Student: The target is a DUF305 domain-containing protein from Pseudomonas, and the binder is an antibody Fv with chains H and L, each chain numbered sequentially.
Target sequence: MKSESMPMPSEQMDHSKMDGMKKMGGMSKTGDVDYDFAANMRMHHQMAVKMAQAELKSGKNPEMLRMAKDIIAAQEKEIAVFDQWIKTNKKP
Starting Fv, the first baseline: VH: EVKLVESGEGLVKPGGSLKLSCAASGFTFSNHAMSWVRQTPEKRLDWVAYIWGTLGLTYYADTVKGRFTISRDNARNTLYLQMSSLKSEDTAMYYCTRINDGPGRWVLDVWGTGTTVTVSS VL: DIVMTQSQKFMSTSVGDRVSVTCKASQNVGDGVAWYQQKSGQSPKVVIYSASNRASGVPDRFTGSGSGTDFTLTISNVQSEDLAEYFCHQGVGSSETFGGGTKLEIK

Computed backbone of the complex, before any changes:
């Protein structure tokens, strides 16, 4: 049985984006593990915040609503940490 | 010492505008969601709006949606409320509040001294 | 919107008594209720959060209880400085609401 696989896109490097990793929507693959972690985790946190906002808008279960607020509180602070680290650790 | 001090009180005619400010000190302002709560002449407490600390996500009471804008300047440790299209029912004491948004919490743990808005012909 | 109802607008008590202030939510809010005390001429101040946790500096005679829709603030051994208006509050979803308040008076 071929399991559903989500192969990573072939190793395709977008060199024009290495210094301008301010663009949203693409995964960072500069090869700098720390930079790629910070950039990619920041984007994942933004998505988590959007999901939590949708829960706050339409959710009904008090446990899940509390989880949504806790997620926003923690992850927006982490986004700020990632943003500051990326800003001060950009490679020339 | 944690402190919140509101300013911008005023007497305004219906349809008018007013901007309130709240100066915060004694804590890391950007780590906290903040809110405005008003107290009517009948002493009812009405939540007005809250804003998240870093991303500035905003939420409003239905009664003020589209007329009021909550904002913050984290560099100046200041919370704002821009009010427009004011109505007589907006007459109240307006409190700036800090939200403890730690895990499992959501509580207005610090309140300012309040500033008065009067909307009258 | 979640309506928070405090059915008693006024309550009379005597120093040393035990009094309970009640609050009912129009829908399940879990333990997402806080209680605020407001003395005449002052800003509100939190006394209970998350239904049953005392805020810092609040005397042991204040206790909160309940979950879901029914909540109670109990003051044991009432003191003259406890005479105030008490408001329940929910902040579970994207909007927040307060109860109408209960004034505690000496008879």
């Amino acid at each position: 049985m071929k399991s559903e696989s989500m192969p990573m896109p072939s190793e395709q490097m977008d060199h024009s984006k290495m210094d301008g990793m301010k663009k949203m929507g693409g995964m960072s693959k500069t090869g700098d593990v720390d930079y790629d972690f910070a950039a990619n985790m920041r984007m994942h946190h933004q998505m988590a915040v959007k999901m939590a906002q949708a829960e706050l808008k339409s959710g009904k279960n008090p446990e899940m609503l509390r989880m949504a607020k806790d997620i926003i509180a923690a992850q927006e602070k982490e986004i700020a940490v990632f943003d500051q680290w990326i800003k001060t650790n950009k490679k020339p | 010492e944690v402190k919140l001090v509101e300013s911008g009180e005023g007497l305004v005619k219906p349809g008018g505008s007013l901007k309130l400010s709240c100066a915060a000190s004694g804590f890391t302002f950007s780590n906290h969601a903040m809110s405005w709560v008003r107290q009517t002449p009948e002493k009812r407490l009405d939540w007005v709006a809250y804003i998240w600390g870093t991303l500035g996500l905003t939420y409003y009471a239905d009664t003020v949606k589209g007329r009021f804008t909550i904002s913050r300047d984290n560099a100046r440790n200041t919370l704002y409320l821009q009010m427009s299209s004011l109505k007589s029912e907006d007459t109240a004491m307006y409190y700036c509040t800090r939200i403890n948004d730690g895990p499992g919490r959501w509580v207005l743990d610090v309140w300012g001294t309040g500033t008065t808005v009067t909307v009258s012909s | 919107d979640i309506v928070m109802t405090q059915s008693q607008k006024f309550m009379s008590t005597s120093v040393g008594d035990r009094v309970s202030v009640t609050c009912k939510a129009s829908q399940n809010v879990g333990d997402g209720v806080a209680w605020y005390q407001q003395k005449s001429g002052q800003s509100p101040k939190v006394v209970i959060y998350s239904a049953s946790n005392r805020a810092s500096g609040v005397p042991d005679r204040f206790t909160g209880s309940g979950s879901g829709t029914d909540f109670t603030l109990t003051i044991s051994n009432v003191q003259s400085e406890d005479l105030a208006e008490y408001f329940c509050h929910q902040g579970v979803g994207s909007s927040e609401t307060f109860g109408g308040g209960t004034k505690l008076e000496i008879k």
The structures and binding effects discussed here are computed, not measured, and may be wrong. Start with H:R105T in CDR-H3. The arginine only grazes target D70. What does threonine do?

Tutor: The substitution is predicted to be tolerated, with no real change in affinity, so the baseline keeps R105. T105 has no steady contact with the target. The arginine's positive charge could in principle attract D70, but so slight a contact probably contributes little.

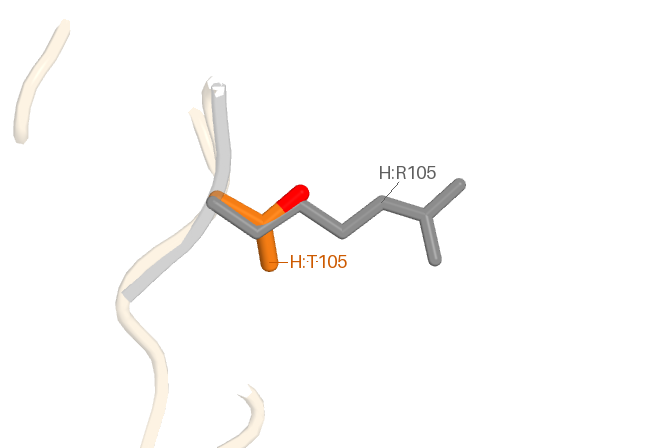
Close-up of H:R105T, old side chain gray and new one orange; no target residue (these would be blue) is close enough to be drawn. Dashes in these pictures mark polar contacts in a single prediction; only those that persist from model to model count as bonds in the text.

Student: Next is L:G93E in CDR-L3. The glycine's backbone hydrogen-bonds to target K69. Could a glutamate there add a charge attraction to that lysine?

Tutor: The mutant is computed to be strongly unfavorable, and G93 stays. The prediction doesn't settle on a reliable way for it to sit on the target, so there are no new contacts to interpret. Glutamate is much larger than glycine, and a likely reason is that its bulk doesn't fit here, whatever its charge might offer K69.

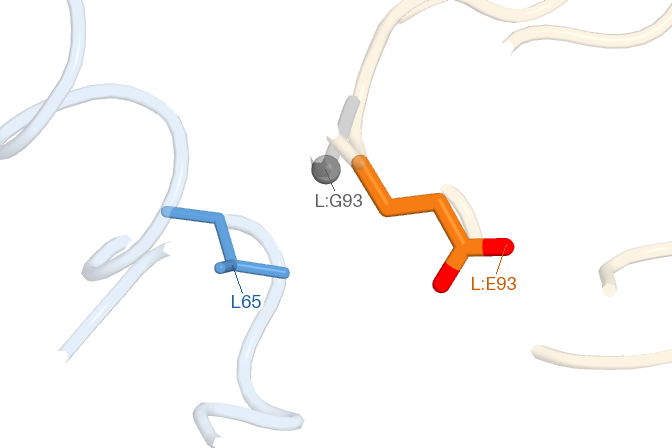
Close-up of L:G93E, with the mutant laid onto the earlier design's pose and target L65 drawn.

Student: Now H:D101T in CDR-H3. The aspartate rests on target A73 and forms a salt bridge with K77, but it also sits near E76, which has the same charge. What happens when the charge goes?

Tutor: The substitution is expected to leave affinity about where it was, and D101 remains in the baseline. T101 just brushes A73, and the salt bridge is gone. Nearby, the side chain of H:T54 gains hydrogen bonds to E76, though it no longer lies against that residue. Perhaps losing the attraction to K77 is offset by losing the repulsion from E76.

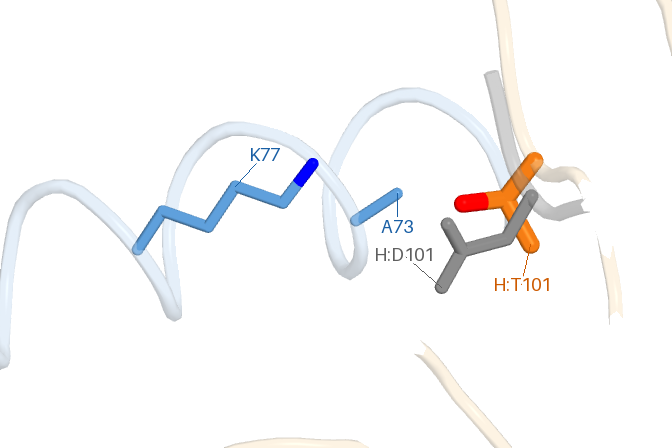
Close-up of H:D101T, with target A73 and K77 drawn.

Student: H:N31L changes CDR-H1. The asparagine lies against target K77, and its backbone hydrogen-bonds to that lysine. Does a greasy side chain help?

Tutor: It is predicted to be neutral, so N31 stays. L31 still rests on K77 but loses the backbone hydrogen bond, while the side chain of L:S94 gains one to the backbone of target L56. Leucine can lie along the carbon chain of a lysine, which may be why the swap costs nothing.

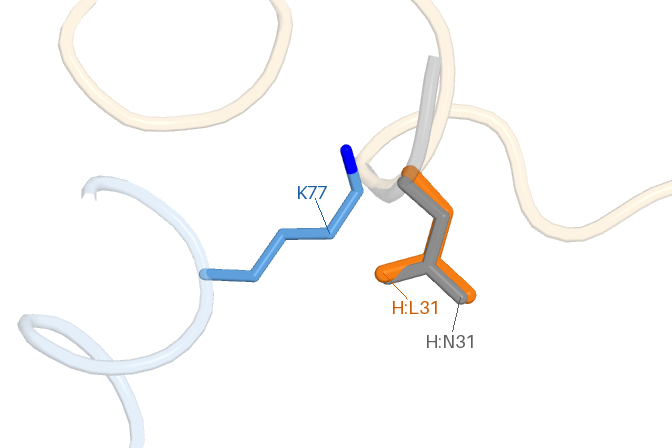
Close-up of H:N31L, with target K77 drawn.

Student: What about H:G102N, back in CDR-H3? The glycine has only a marginal contact with target D70.

Tutor: This one is also computed to be tolerated, neither better nor worse, and G102 is kept. N102 touches D70 as lightly as the glycine did. Elsewhere, L:E96 now forms a salt bridge with target K69, yet the ranking doesn't move. The polar side chain probably sits too far out to matter much.

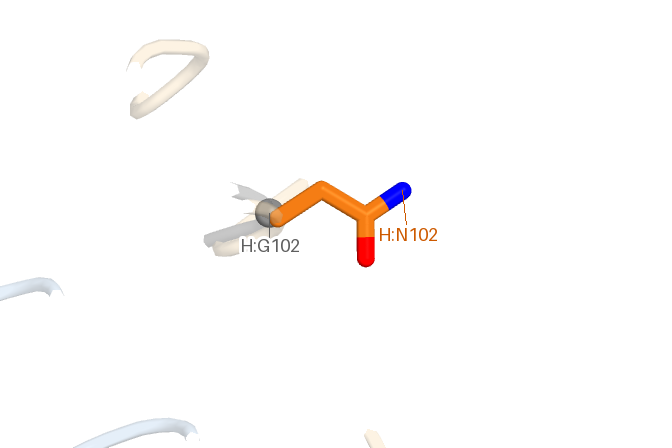
Close-up of H:G102N; no target residue is close enough to be drawn.

Student: Now a double mutant, H:L57I/G104K. In CDR-H2, L57 lies against target Q53. In CDR-H3, the backbone of G104 hydrogen-bonds to D70.

Tutor: The pair is predicted to be advantageous, and both substitutions enter the baseline. I57 keeps its place against Q53. K104 keeps the backbone bond to D70 and adds a side chain that lies against target R66, while H:Y59 now reaches L56. A lysine's positive charge should suit the neighborhood of D70, though R66 is positive too. Since the two edits came together, neither can be given the credit.

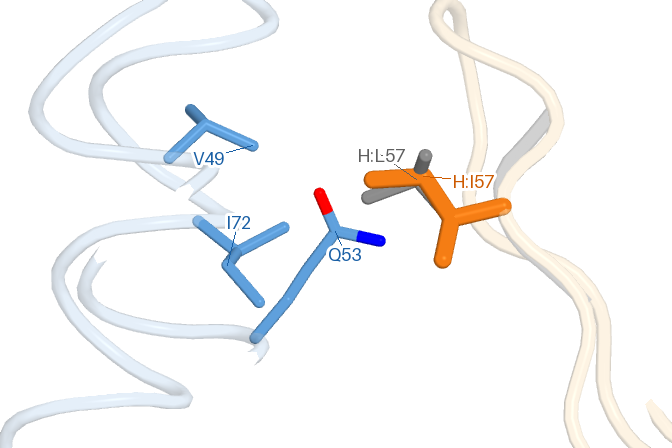
Close-up of H:L57I, with target V49, Q53 and I72 drawn.

Student: On that new baseline, consider H:T54I in CDR-H2. The threonine lies against target E76, and its backbone hydrogen-bonds to the same residue.

Tutor: The substitution is expected to enhance affinity, and I54 joins the baseline. The backbone bond to E76 survives, and the isoleucine now covers K77 and A80 as well as E76. L:E96 also pairs with K69 in this model. This is a single edit, so the gain belongs to it. The likely reason is that a larger, nonpolar side chain buries more surface against A80 and the carbon chains of its neighbors.

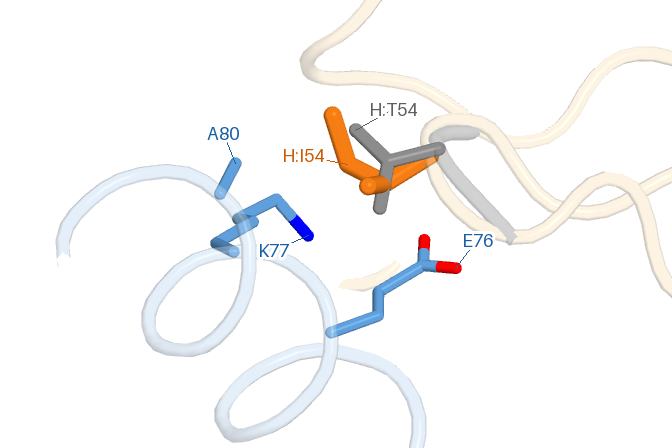
Close-up of H:T54I, with target E76, K77 and A80 drawn.

Student: Back to CDR-H1 with H:N31S. In this baseline the asparagine's contact is its backbone hydrogen bond to target K77.

Tutor: It is computed to be tolerated, with affinity about level, and N31 stays. S31 makes only a faint contact with K77, and the backbone bond is lost. As with leucine at this position, that bond seems to be worth little in the prediction.

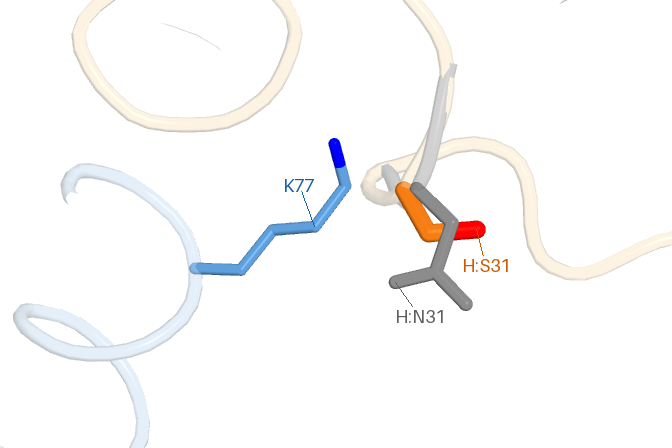
Close-up of H:N31S, with target K77 drawn.

Student: Another pair: H:I57L/L:V92A. The first puts leucine back against target Q53. The second trims a CDR-L3 valine that lies against P62 and L65.

Tutor: Together they are predicted to be neutral, so I57 and V92 both stay. L57 touches Q53 and I72. A92 gives up P62 and L65, but lies against R66 and forms a backbone-to-backbone hydrogen bond with it. L:I2 also moves onto P62. New contacts may be making up for the lost valine surface, but the pairing could hide two opposite effects.

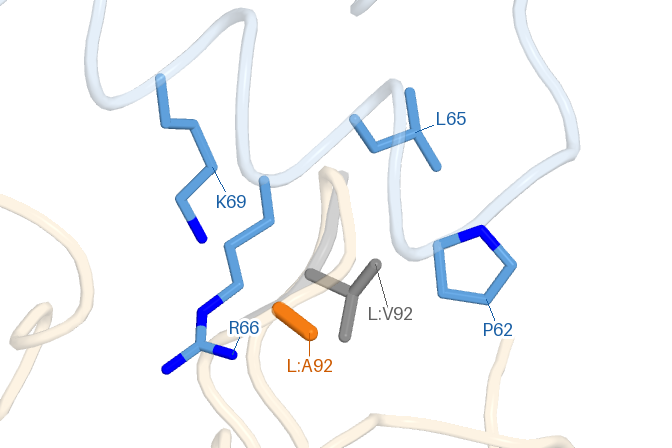
Close-up of L:V92A, with target P62, L65, R66 and K69 drawn.

Student: Does L:V29M in CDR-L1 reach further? The valine just skims target P62.

Tutor: The mutant is expected to bind about as well as the baseline, which keeps V29. M29 touches P62 no more than valine did, so the longer side chain finds nothing new. The L:E96 salt bridge with K69 disappears in this model, again without a visible cost.

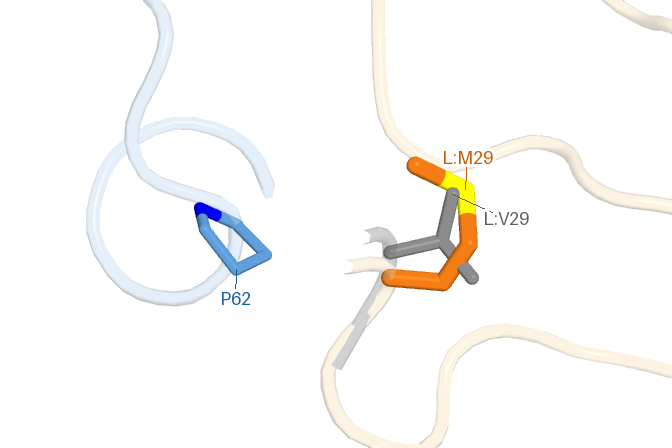
Close-up of L:V29M, with target P62 drawn.

Student: Then H:L55W in CDR-H2. The leucine lies against target V49, E76 and I79, and its backbone hydrogen-bonds to E76. Would an aromatic ring cover more?

Tutor: The substitution is predicted to be severely damaging, and L55 stays. W55 keeps the backbone bond and the I79 contact, but trades V49 for Q46. Around it, H:W52 loses its hold on E76, and the backbone bond from H:G53 to E76 is gone. Tryptophan is much bulkier than leucine, so it probably disturbs a well-fitted patch.

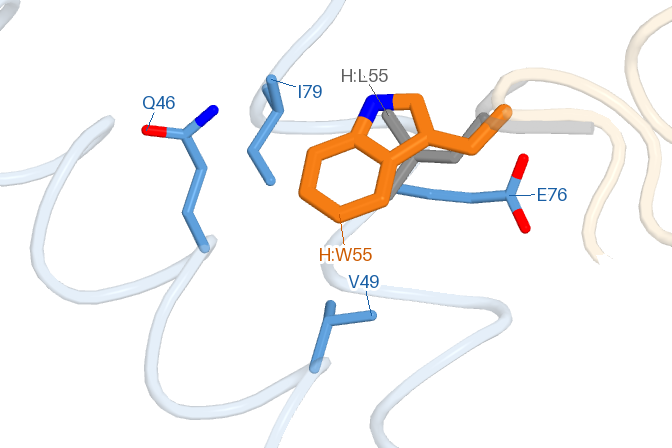
Close-up of H:L55W, with target Q46, V49, E76 and I79 drawn.

Student: H:N31A strips that CDR-H1 side chain almost completely. The asparagine's backbone bonds to target K77, as before.

Tutor: It is computed to be tolerated, with no meaningful shift, and N31 is retained. A31 keeps the same backbone bond. Leucine, serine and alanine all come out level here, so the side chain seems to matter little.

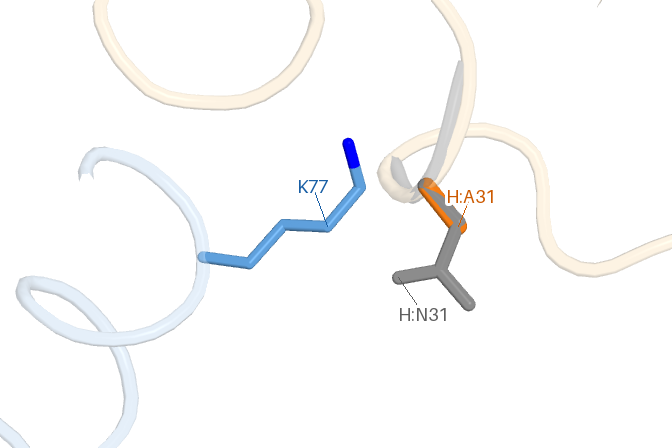
Close-up of H:N31A, with target K77 drawn.

Student: Now a triple mutant, H:G53F/L:D31E/E96M. The backbone of H:G53 hydrogen-bonds to target E76, L:D31 forms a salt bridge with R66, and L:E96 forms one with K69.

Tutor: The combination is predicted to be highly damaging, and none of it is kept. F53 lies against A73, E76 and K77 and keeps its backbone bond, but E31 and M96 have no steady contact with the target, so both salt bridges vanish. H:W52 also loses E76, and H:I54 loses K77. The bulky phenylalanine may be crowding its neighbors, but nothing here separates the three edits.

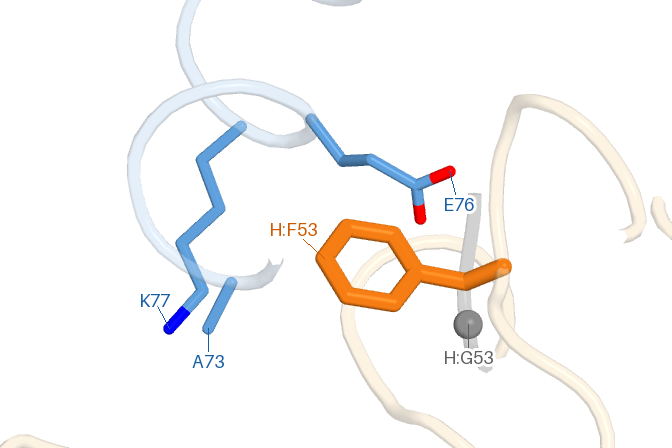
Close-up of H:G53F, with target A73, E76 and K77 drawn.

Student: L:D31R/G32D seems to move a negative charge one place along CDR-L1. D31 pairs with target R66, and G32 only brushes it.

Tutor: The pair is expected to be neutral, and the baseline keeps D31 and G32. R31 has no steady contact, while D32 takes over the salt bridge with R66. That handover may explain the level result, even though H:K104 no longer rests on R66 and L:E96 no longer pairs with K69.

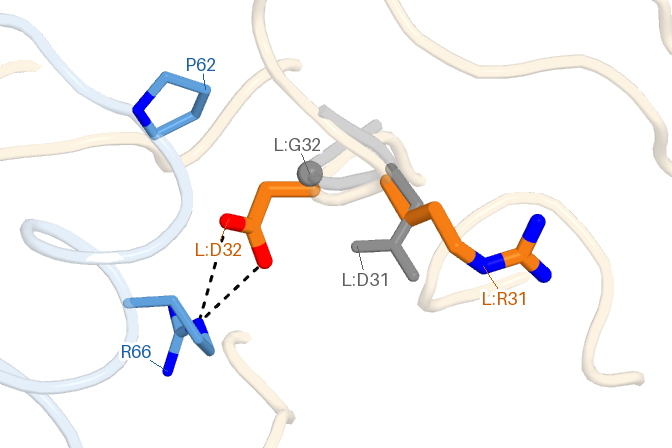
Close-up of L:G32D and L:D31R, with target P62 and R66 drawn.

Student: And H:V107A/L108M/L:D31R? The two CDR-H3 residues have no steady target contact, while L:D31 still has its salt bridge with R66.

Tutor: This triple mutant is predicted to be advantageous, and all three substitutions enter the baseline. A107 and M108 still don't touch the target, and R31 barely meets R66. Meanwhile H:K104 gains a salt bridge with D70 and a backbone bond to R66, and L:S50 hydrogen-bonds to R66. Removing an attraction to R66 would not be expected to help by itself, so the contacts don't fully explain the gain, and it can't be assigned to any one edit.

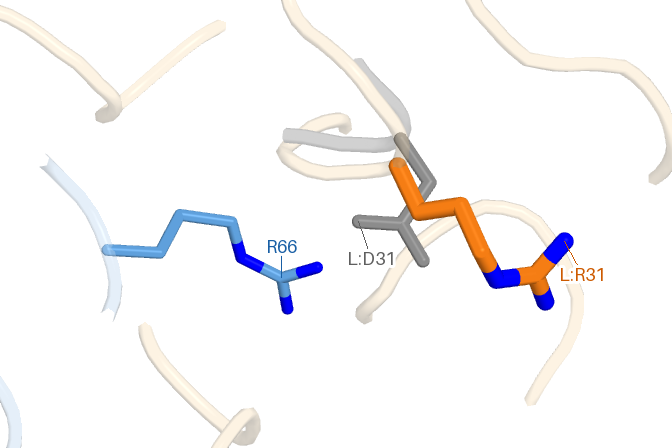
Close-up of L:D31R, with target R66 drawn.

Student: So which design comes out best overall?

Tutor: That last baseline, carrying H:T54I/L57I/G104K/V107A/L108M and L:D31R. It is predicted to be far better than the starting Fv, with a confidently modeled interface.
Final Fv: VH: EVKLVESGEGLVKPGGSLKLSCAASGFTFSNHAMSWVRQTPEKRLDWVAYIWGILGITYYADTVKGRFTISRDNARNTLYLQMSSLKSEDTAMYYCTRINDGPKRWAMDVWGTGTTVTVSS VL: DIVMTQSQKFMSTSVGDRVSVTCKASQNVGRGVAWYQQKSGQSPKVVIYSASNRASGVPDRFTGSGSGTDFTLTISNVQSEDLAEYFCHQGVGSSETFGGGTKLEIK

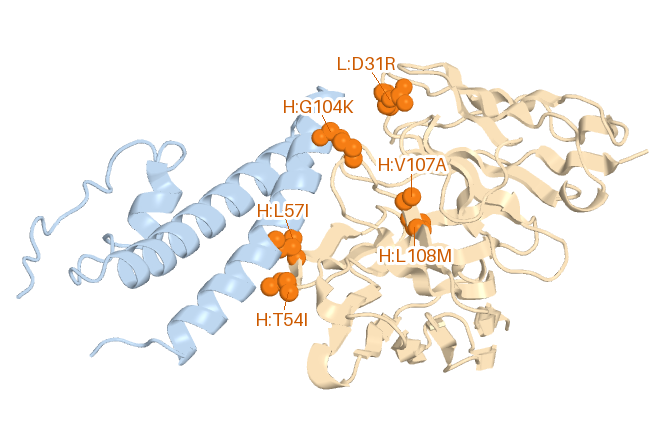
The whole final complex, target pale blue and binder pale orange, with the side chains that differ from the start as orange spheres.

Student: What, then, does this target want from a binder?

Tutor: The predictions favor a nonpolar CDR-H2 set against the helix around E76. Isoleucine at H:54 has the clearest support, because it was changed alone. H:55 wants a mid-sized aliphatic such as leucine, not tryptophan. H:57 appears to accept leucine or isoleucine, though both swaps came with other edits. H:W52 touches K69, I72, A73 and E76, but no substitution tests it.

In CDR-H3, a lysine at H:104 looks well suited to D70, with its share of the credit unproven. The charge at H:D101 appears dispensable.

On the light chain, keep L:93 small, since glutamate there is strongly unfavorable. L:92 can probably be valine or alanine. An acid at L:31 doesn't seem essential, as arginine appears in both a neutral and a favorable combination. The salt bridge from L:E96 to K69 comes and goes without tracking the ranking.

Above all, avoid adding bulk where the fit is already close: L:93, H:55 and, less certainly, H:53. H:31 is forgiving, so it offers little to gain.